Scientist: The target is bacterial 3-deoxy-manno-octulosonate cytidylyltransferase: MKKIAIIIPARYESSRLPGKPLIELRGIPMIVRTYRQCLKAAPASMIYVATDDDLIRKLCESEGIQYLMTSKDCLTGTDRVAECANLIDADIFINVQGDEPAFNPVDIRKIIEASQDNPQKIINGYCKISDETHFRSPNIPKVVMRPDGNLLYMSRAPIPTNKKGAFTVASRQVCAYAFPRAALAAFSSASTKTPLEEIEDIEILRFVELGFDVTMIEMSSDSVAVDTPEDIPRAEAALTQLGL

The starting binder is: MRYLSKKILERIKKIEPIDKGYKGIVLKFEFDGKEYEVGIPRSPLNEEEEKEFKEFKKELKKLLK

A model of the two together, with the target as the first chain:
Amino acid sequence: MKKIAIIIPARYESSRLPGKPLIELRGIPMIVRTYRQCLKAAPASMIYVATDDDLIRKLCESEGIQYLMTSKDCLTGTDRVAECANLIDADIFINVQGDEPAFNPVDIRKIIEASQDNPQKIINGYCKISDETHFRSPNIPKVVMRPDGNLLYMSRAPIPTNKKGAFTVASRQVCAYAFPRAALAAFSSASTKTPLEEIEDIEILRFVELGFDVTMIEMSSDSVAVDTPEDIPRAEAALTQLGL
Amino acid sequence: MRYLSKKILERIKKIEPIDKGYKGIVLKFEFDGKEYEVGIPRSPLNEEEEKEFKEFKKELKKLLK
Repeated sequence: MKKIAIIIPARYESSRLPGKPLIELRGIPMIVRTYRQCLKAAPASMIYVATDDDLIRKLCESEGIQYLMTSKDCLTGTDRVAECANLIDADIFINVQGDEPAFNPVDIRKIIEASQDNPQKIINGYCKISDETHFRSPNIPKVVMRPDGNLLYMSRAPIPTNKKGAFTVASRQVCAYAFPRAALAAFSSASTKTPLEEIEDIEILRFVELGFDVTMIEMSSDSVAVDTPEDIPRAEAALTQLGL
Repeated sequence: MRYLSKKILERIKKIEPIDKGYKGIVLKFEFDGKEYEVGIPRSPLNEEEEKEFKEFKKELKKLLK
């Protein structure tokens, strides 16, 4: 069995929602909610909050959450995970985004199992899109893949489509990842974002541009990411519906 | 329980308690010109995790002697 660490990267600074990991959803800080979803799928010893902020550190200490203080200089959340990979004794690093407070623990178990079955592969979640508004939204990365599940491309543009621009069948990214240590080393060796990563603002594209295959696995579509203040009521409604 | 890599364990400068009796600990170290901290609070652990944490603390004591 390969050694696995689950990393929940969290930065205090956010251009759209200051102090985002600390924002309370139904009275509980968002990062704590994300951590608790991970704890339903894995032992506490496997889970680290990775942060550069003293307020988040103090919250982790008071809540009994294992943490690693990472540098403020990380370009992306994946670079923060790569920094963790230099320090933590694990073979595979699972990134669960800190702004997914209702992330389904079944999906966390699924990516853990997939990582053990394919320890050399970069793995990323996806789910089907049923709403045309989501298909056309530039805020949602659309995933196109080979029939075997290997990623072909990911874009904010509405893909796949036909000459009439139709929405027929589409998938979107779910922001849970598994990275072998060697893949993270390659990721962090780039001094700047790669060209398509930069244009699309999609971190997984750096791996594609560096020549890595990315295996996509299907996940639940019921999580609500929190990125703007307008997402908070939707996230709280989803949490209430799940009994969280 | 996940341990720091060997190269980091050898660089630990300081161990601080999170709570009384050193039930949770903070490990402070330097790597590649940067200062780092890892906090390992004593949250509820299963029997296997308790064993791993106790072994980890023994390893740390040996390194700091």

Every structure and every effect on binding here comes from computation rather than experiment.

Does the binder mutant K65Q hold the target more tightly or more loosely than the starting sequence?

Colleague: Neither; it is predicted to bind about as well. This is the binder's last residue, and it makes no lasting target contact as lysine or glutamine. Elsewhere, binder S43 slips off target G64. The starting design remains the parent sequence.

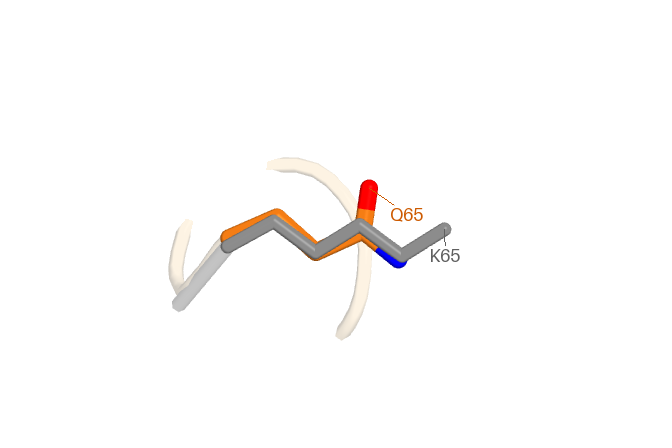
K65Q, with the old side chain gray and the new one orange; target residues, blue in close-ups, are too distant to appear here. In every panel, a dashed line is a polar contact in that particular model; the discussion ignores those that don't recur across predictions.

Scientist: Is complex formation favoured or disfavoured by F31L with P41I?

Colleague: Disfavoured, by prediction, so both are dropped. F31, in the binder's second strand, rests against target L87, a contact leucine loses. P41, in the third strand, lies against target G64, I65 and Q66; isoleucine trades Q66 for E61 and Y67. Binder E37 also gains contact with Y67, but comes near the like-charged E61. Either mutation could be responsible.

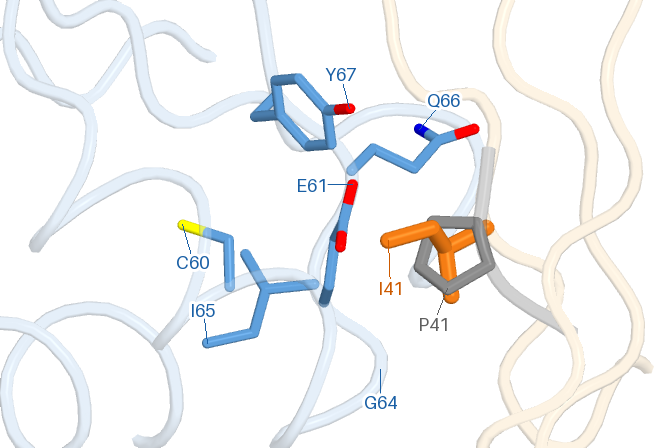
P41I beside target E61, G64, I65, Q66 and Y67.

Scientist: How does S5R rate: helps, hurts or neutral?

Colleague: It helps predicted binding. Binder S5, in the opening loop, makes a backbone-to-backbone hydrogen bond with target L87. Arginine keeps it, adds a hydrogen bond to the backbone of target N86, and lies along L87, I88 and R181. Its longer reach apparently outweighs having the positive R181 nearby. S5R joins the parent sequence.

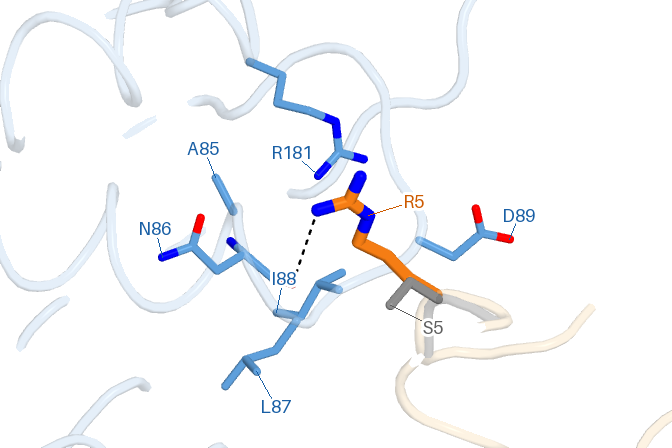
S5R beside target N86, L87, I88 and R181.

Scientist: Does Y3I with K34E bind more tightly or more loosely than that new parent?

Colleague: More loosely, in the model, and neither is kept. Isoleucine preserves the binder loop's backbone bond to target D89 and adds contact with target Y48. Binder K34, in the third strand, forms salt bridges with target D73 and E83; glutamate loses both and puts a negative charge near D73. That reversal is a plausible cost, though it isn't separated from Y3I.

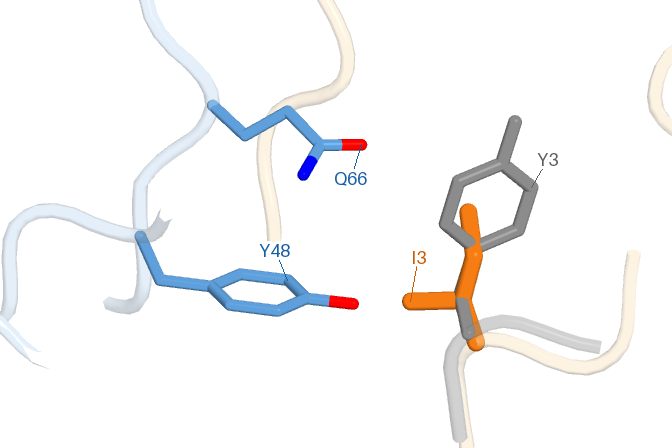
Y3I beside target Y48 and Q66.

Scientist: Do R2S and V38L together favour or disfavour the complex?

Colleague: Neither; predicted formation is essentially unaffected. In the opening loop, serine gives up the salt bridge from binder R2 to target D89. In the third strand, leucine keeps valine's contact with target L68 and also reaches Y48, while binder Y36 picks up target T70. A loss and a gain may be cancelling. The parent sequence stays.

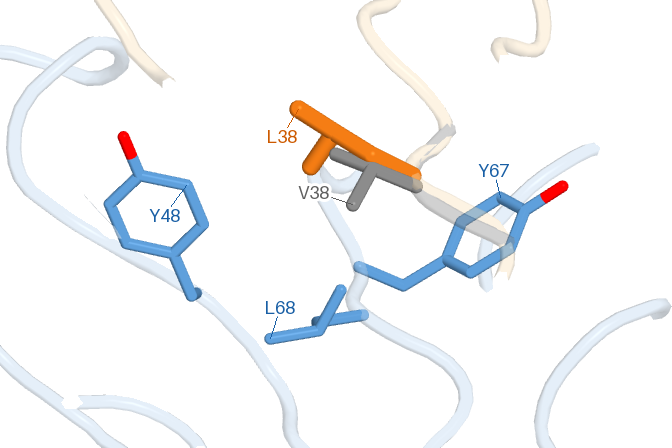
V38L beside target Y48, Y67 and L68.

Scientist: Is S43K helpful, harmful or neutral?

Colleague: Neutral for computed binding, so it isn't kept. This binder loop serine only grazes target G64, and lysine merely brushes E63 and G64. Its positive charge finds no steady salt bridge, despite the neighbouring glutamate.

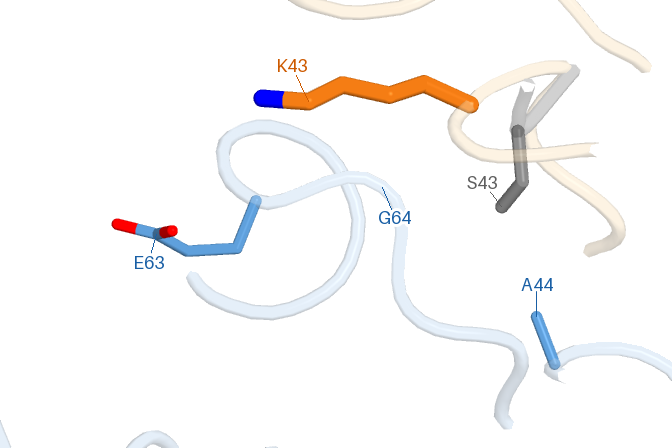
S43K beside target A44, E63 and G64.

Scientist: Is binding tighter or looser with G39T?

Colleague: Far looser, by prediction, so glycine stays. Binder G39, in the third strand, pairs its backbone with that of target Y67, itself in a strand. The mutant has no reliable placement on the target, so its contacts can't be described. Threonine's branched side chain may crowd a spot where the strands come close.

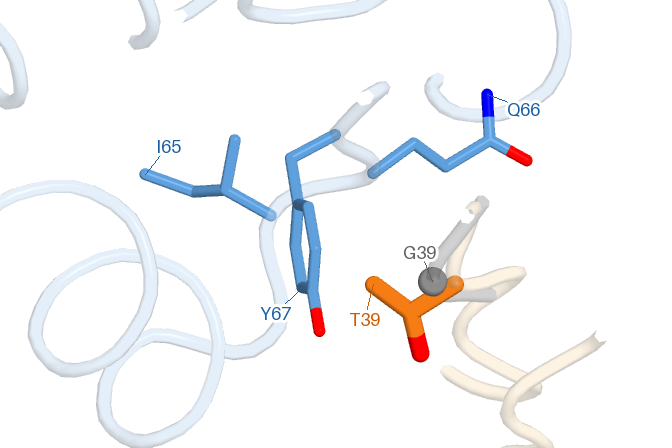
G39T beside target I65, Q66 and Y67.

Scientist: And is complex formation favoured or disfavoured by G39L?

Colleague: Strongly disfavoured in the model, and the parent is unchanged. Leucine retains the backbone bond and leans on target Y67, and binder K20 gains a salt bridge to target E61. But binder I18, F31 and P41 lose their respective contacts with target E61, L87 and G64. Making room for a side chain here seems to disturb the fit elsewhere.

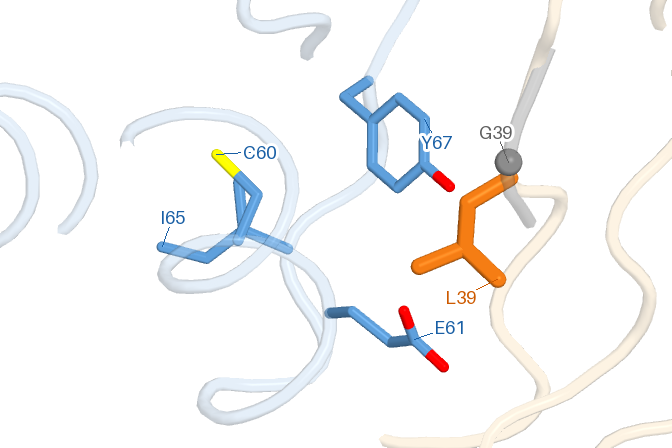
G39L beside target C60, E61, I65 and Y67.

Scientist: How would you rate M1D?

Colleague: It hurts predicted binding, so methionine stays. The binder's first residue sits against target S45, whereas aspartate leaves S45 and only skims target K3. A short, charged side chain probably can't replace the packing of a long, flexible one.

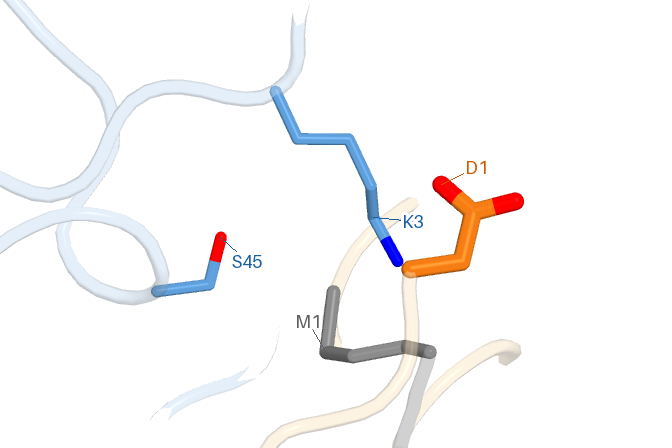
M1D beside target K3 and S45.

Scientist: Does Y3L alone bind more tightly or more loosely than the parent sequence?

Colleague: It is expected to bind more loosely, and is set aside. Tyrosine and leucine make the same backbone bond to target D89. Binder R2 even gains a hydrogen bond with target K3, and binder R5 a contact with D89. The contacts don't explain this loss.

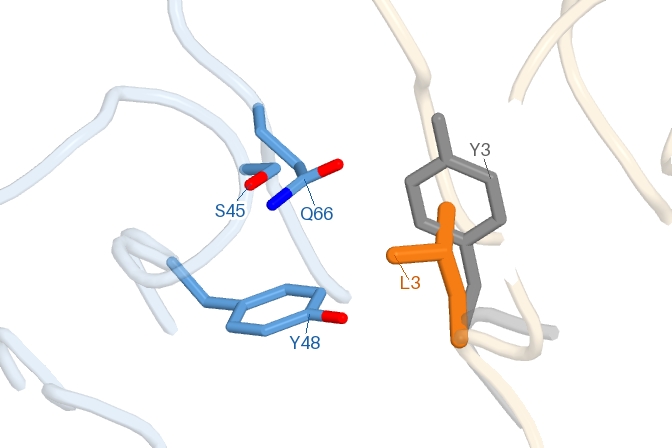
Y3L beside target S45, Y48 and Q66.

Scientist: Is the complex favoured or disfavoured by R5Y with G39N?

Colleague: Heavily disfavoured, as computed, and both are discarded. In the parent, binder R5 engages target N86, L87, I88 and R181, while binder G39 pairs with target Y67. The mutant gives no trustworthy bound arrangement to compare. The result fits the other replacements of G39, but R5Y may contribute too.

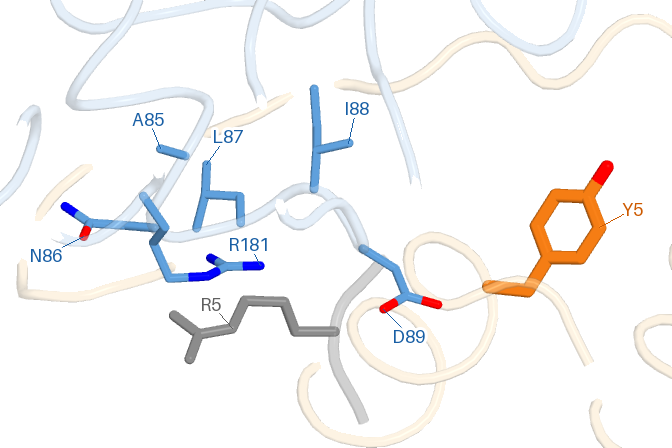
R5Y, laid onto the earlier design's pose, beside target N86, L87, I88 and R181.

Scientist: Does V26I with V38L help, hurt or make no difference?

Colleague: It helps, according to the prediction. Binder position 26, in the second strand, only grazes target E61 and Y67 with either residue. Position 38 shifts its packing from target L68 to Y48. Binder Y36 and P44 gain contacts with target T70 and L39 respectively, while binder I18 leaves E61. The larger hydrophobic side chains may settle the sheet better, but V38L was neutral alongside R2S, and neither mutation appears alone. Both enter the parent sequence.

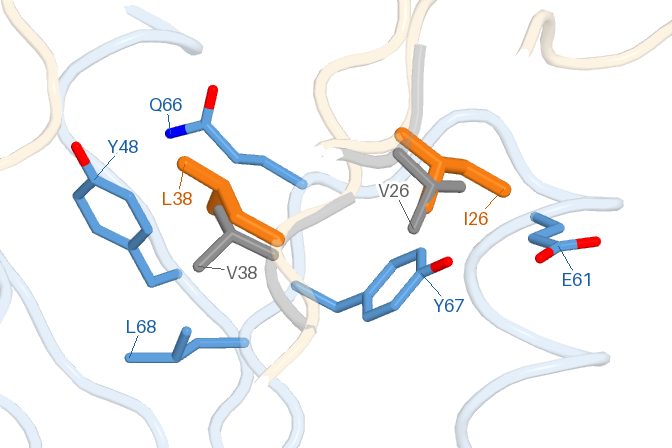
V38L and V26I beside target Y48, E61, Y67 and L68.

Scientist: Does K23E tighten or loosen binding?

Colleague: Neither; modelled binding is about the same, and lysine stays. This position in the binder's second strand has no persistent target contact with either charge, which probably explains the tolerance. Binder P44 loses its contact with target L39 at no evident cost.

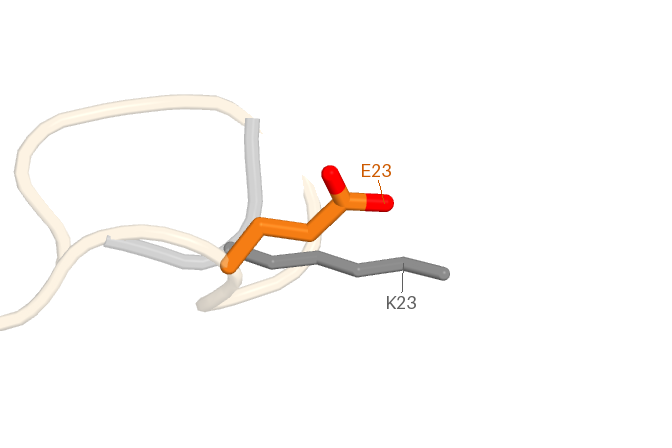
K23E, with no target residue near enough to draw.

Scientist: Is complex formation favoured or disfavoured by I8V with P44G?

Colleague: Favoured, in the prediction, and both are carried forward. In the binder's first helix, valine touches target L87 as isoleucine does. Binder P44, in a loop, rests on target L39 and A44, while glycine hardly reaches A44. Elsewhere, binder L4 gains target L87 and binder L38 picks up target L68, though binder R2 loses its salt bridge to D89. A smaller side chain or a more flexible loop might let the neighbours settle closer, but the credit can't be divided.

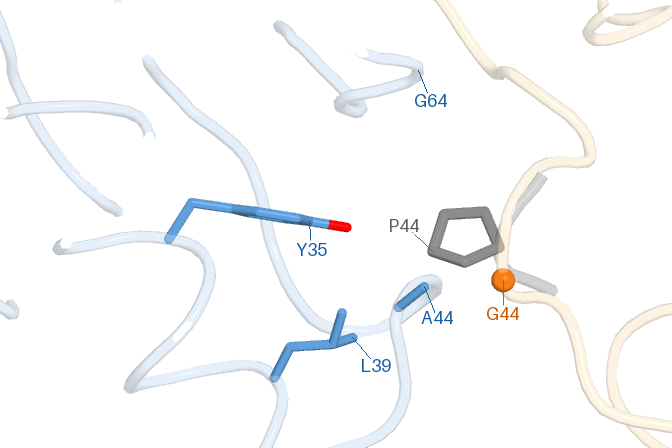
P44G beside target Y35, L39, A44 and G64.

Scientist: How do R5W and E37Y rate together?

Colleague: They hurt computed binding, so neither stays. Tryptophan keeps the backbone bond to target L87 and touches N86 and R181, but loses arginine's hydrogen bond to N86 and its packing along L87, I88 and D89. In the binder's third strand, tyrosine keeps the backbone bond and packing with target M69. It rests against target R57 where glutamate forms a salt bridge, and it loses the hydrogen bond and packing with Y67. Both aromatics sacrifice polar interactions, so either could be costly.

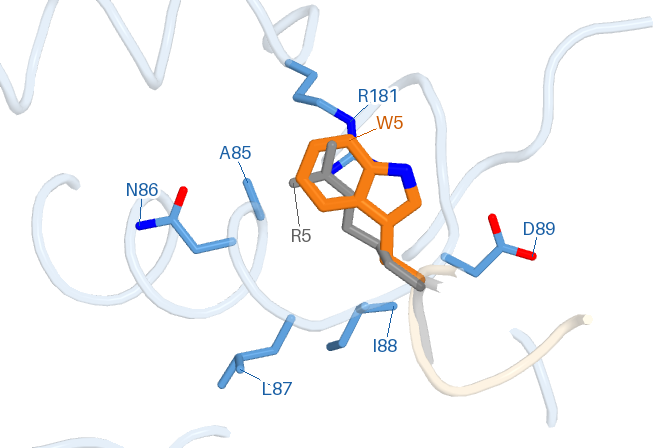
R5W beside target N86, L87, I88, D89 and R181.

Scientist: Does the Y3W mutant bind more tightly or more loosely than the parent?

Colleague: More tightly, by prediction, and it becomes the parent sequence. Binder Y3 now touches target Q66 as well as making its backbone bond to D89. Tryptophan keeps that bond, hydrogen-bonds to Q66 and lies against target Y48, while binder E49 loses a bond to the backbone of target S45. Isoleucine also reached Y48, in a double mutant that fared worse, and leucine fared worse alone. The advantage may therefore lie in combining a broad ring with a hydrogen-bond donor.

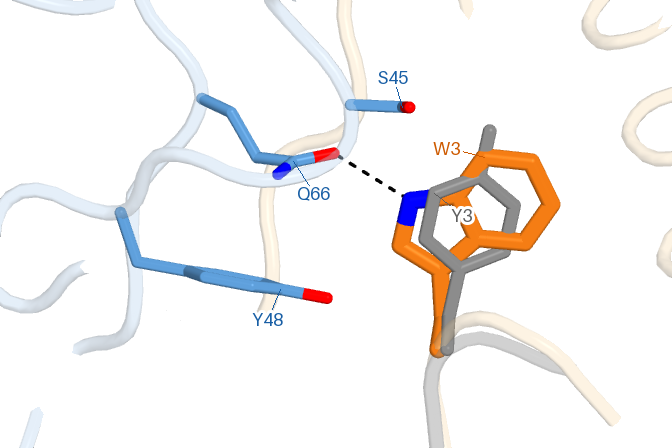
Y3W beside target S45, Y48 and Q66.

Scientist: Does K58E favour or disfavour the complex?

Colleague: Neither; predicted formation is about the same, and the parent stands. This position in the binder's second helix makes no sustained target contact as lysine or glutamate, so the reversed charge seems to have little to act on.

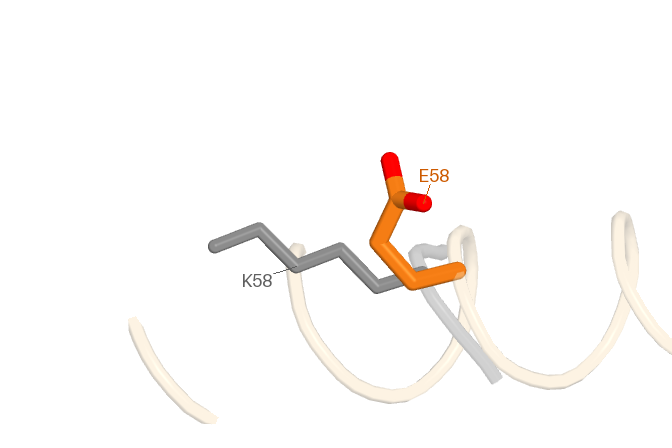
K58E, with no target residue close enough to show.

Scientist: Which design is best overall?

Colleague: The one carrying Y3W, S5R, I8V, V26I, V38L and P44G. It is predicted to bind far better than the start, with a confidently modelled interface.

Its sequence is: MRWLRKKVLERIKKIEPIDKGYKGIILKFEFDGKEYELGIPRSGLNEEEEKEFKEFKKELKKLLK

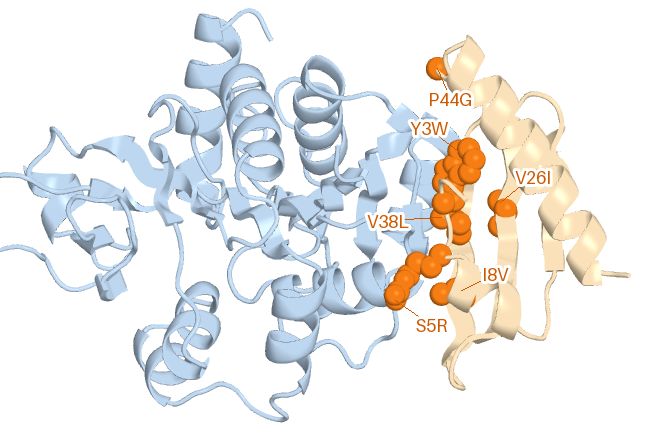
The whole final complex, with the target pale blue, the binder pale orange and the side chains that differ from the start as orange spheres.

Scientist: What does this target want from a binder?

Colleague: The predictions favour backbone pairing in two places: binder positions 37 and 39 with target M69 and Y67, and binder positions 3 and 5 with target D89 and L87. In the strand, they favour glycine at 39, apparently for a close fit. In the loop, they favour large side chains that both pack and donate hydrogen bonds, tryptophan at 3 and arginine at 5.

Around these, the best model covers target L87 with binder L4, V8, F29, F31 and Y36, sets the hydrophobic binder L38 against target Y48 and L68, and lays binder P41 over target G64 to Q66. Charges are matched, with binder K34 facing target D73 and E83, binder E37 facing R57, and binder K20 facing E61. None of these supporting residues is tested by a single mutation, so their individual worth is less certain.

Above all, the predictions argue against a side chain at binder position 39, and also against leucine at 3 or aspartate at 1. More tentatively, the double mutants warn against giving up the salt bridges at 34 and 37 or altering F31 and P41. Changing charge where the binder makes little or no contact, at 23, 43, 58 or 65, brings no predicted gain.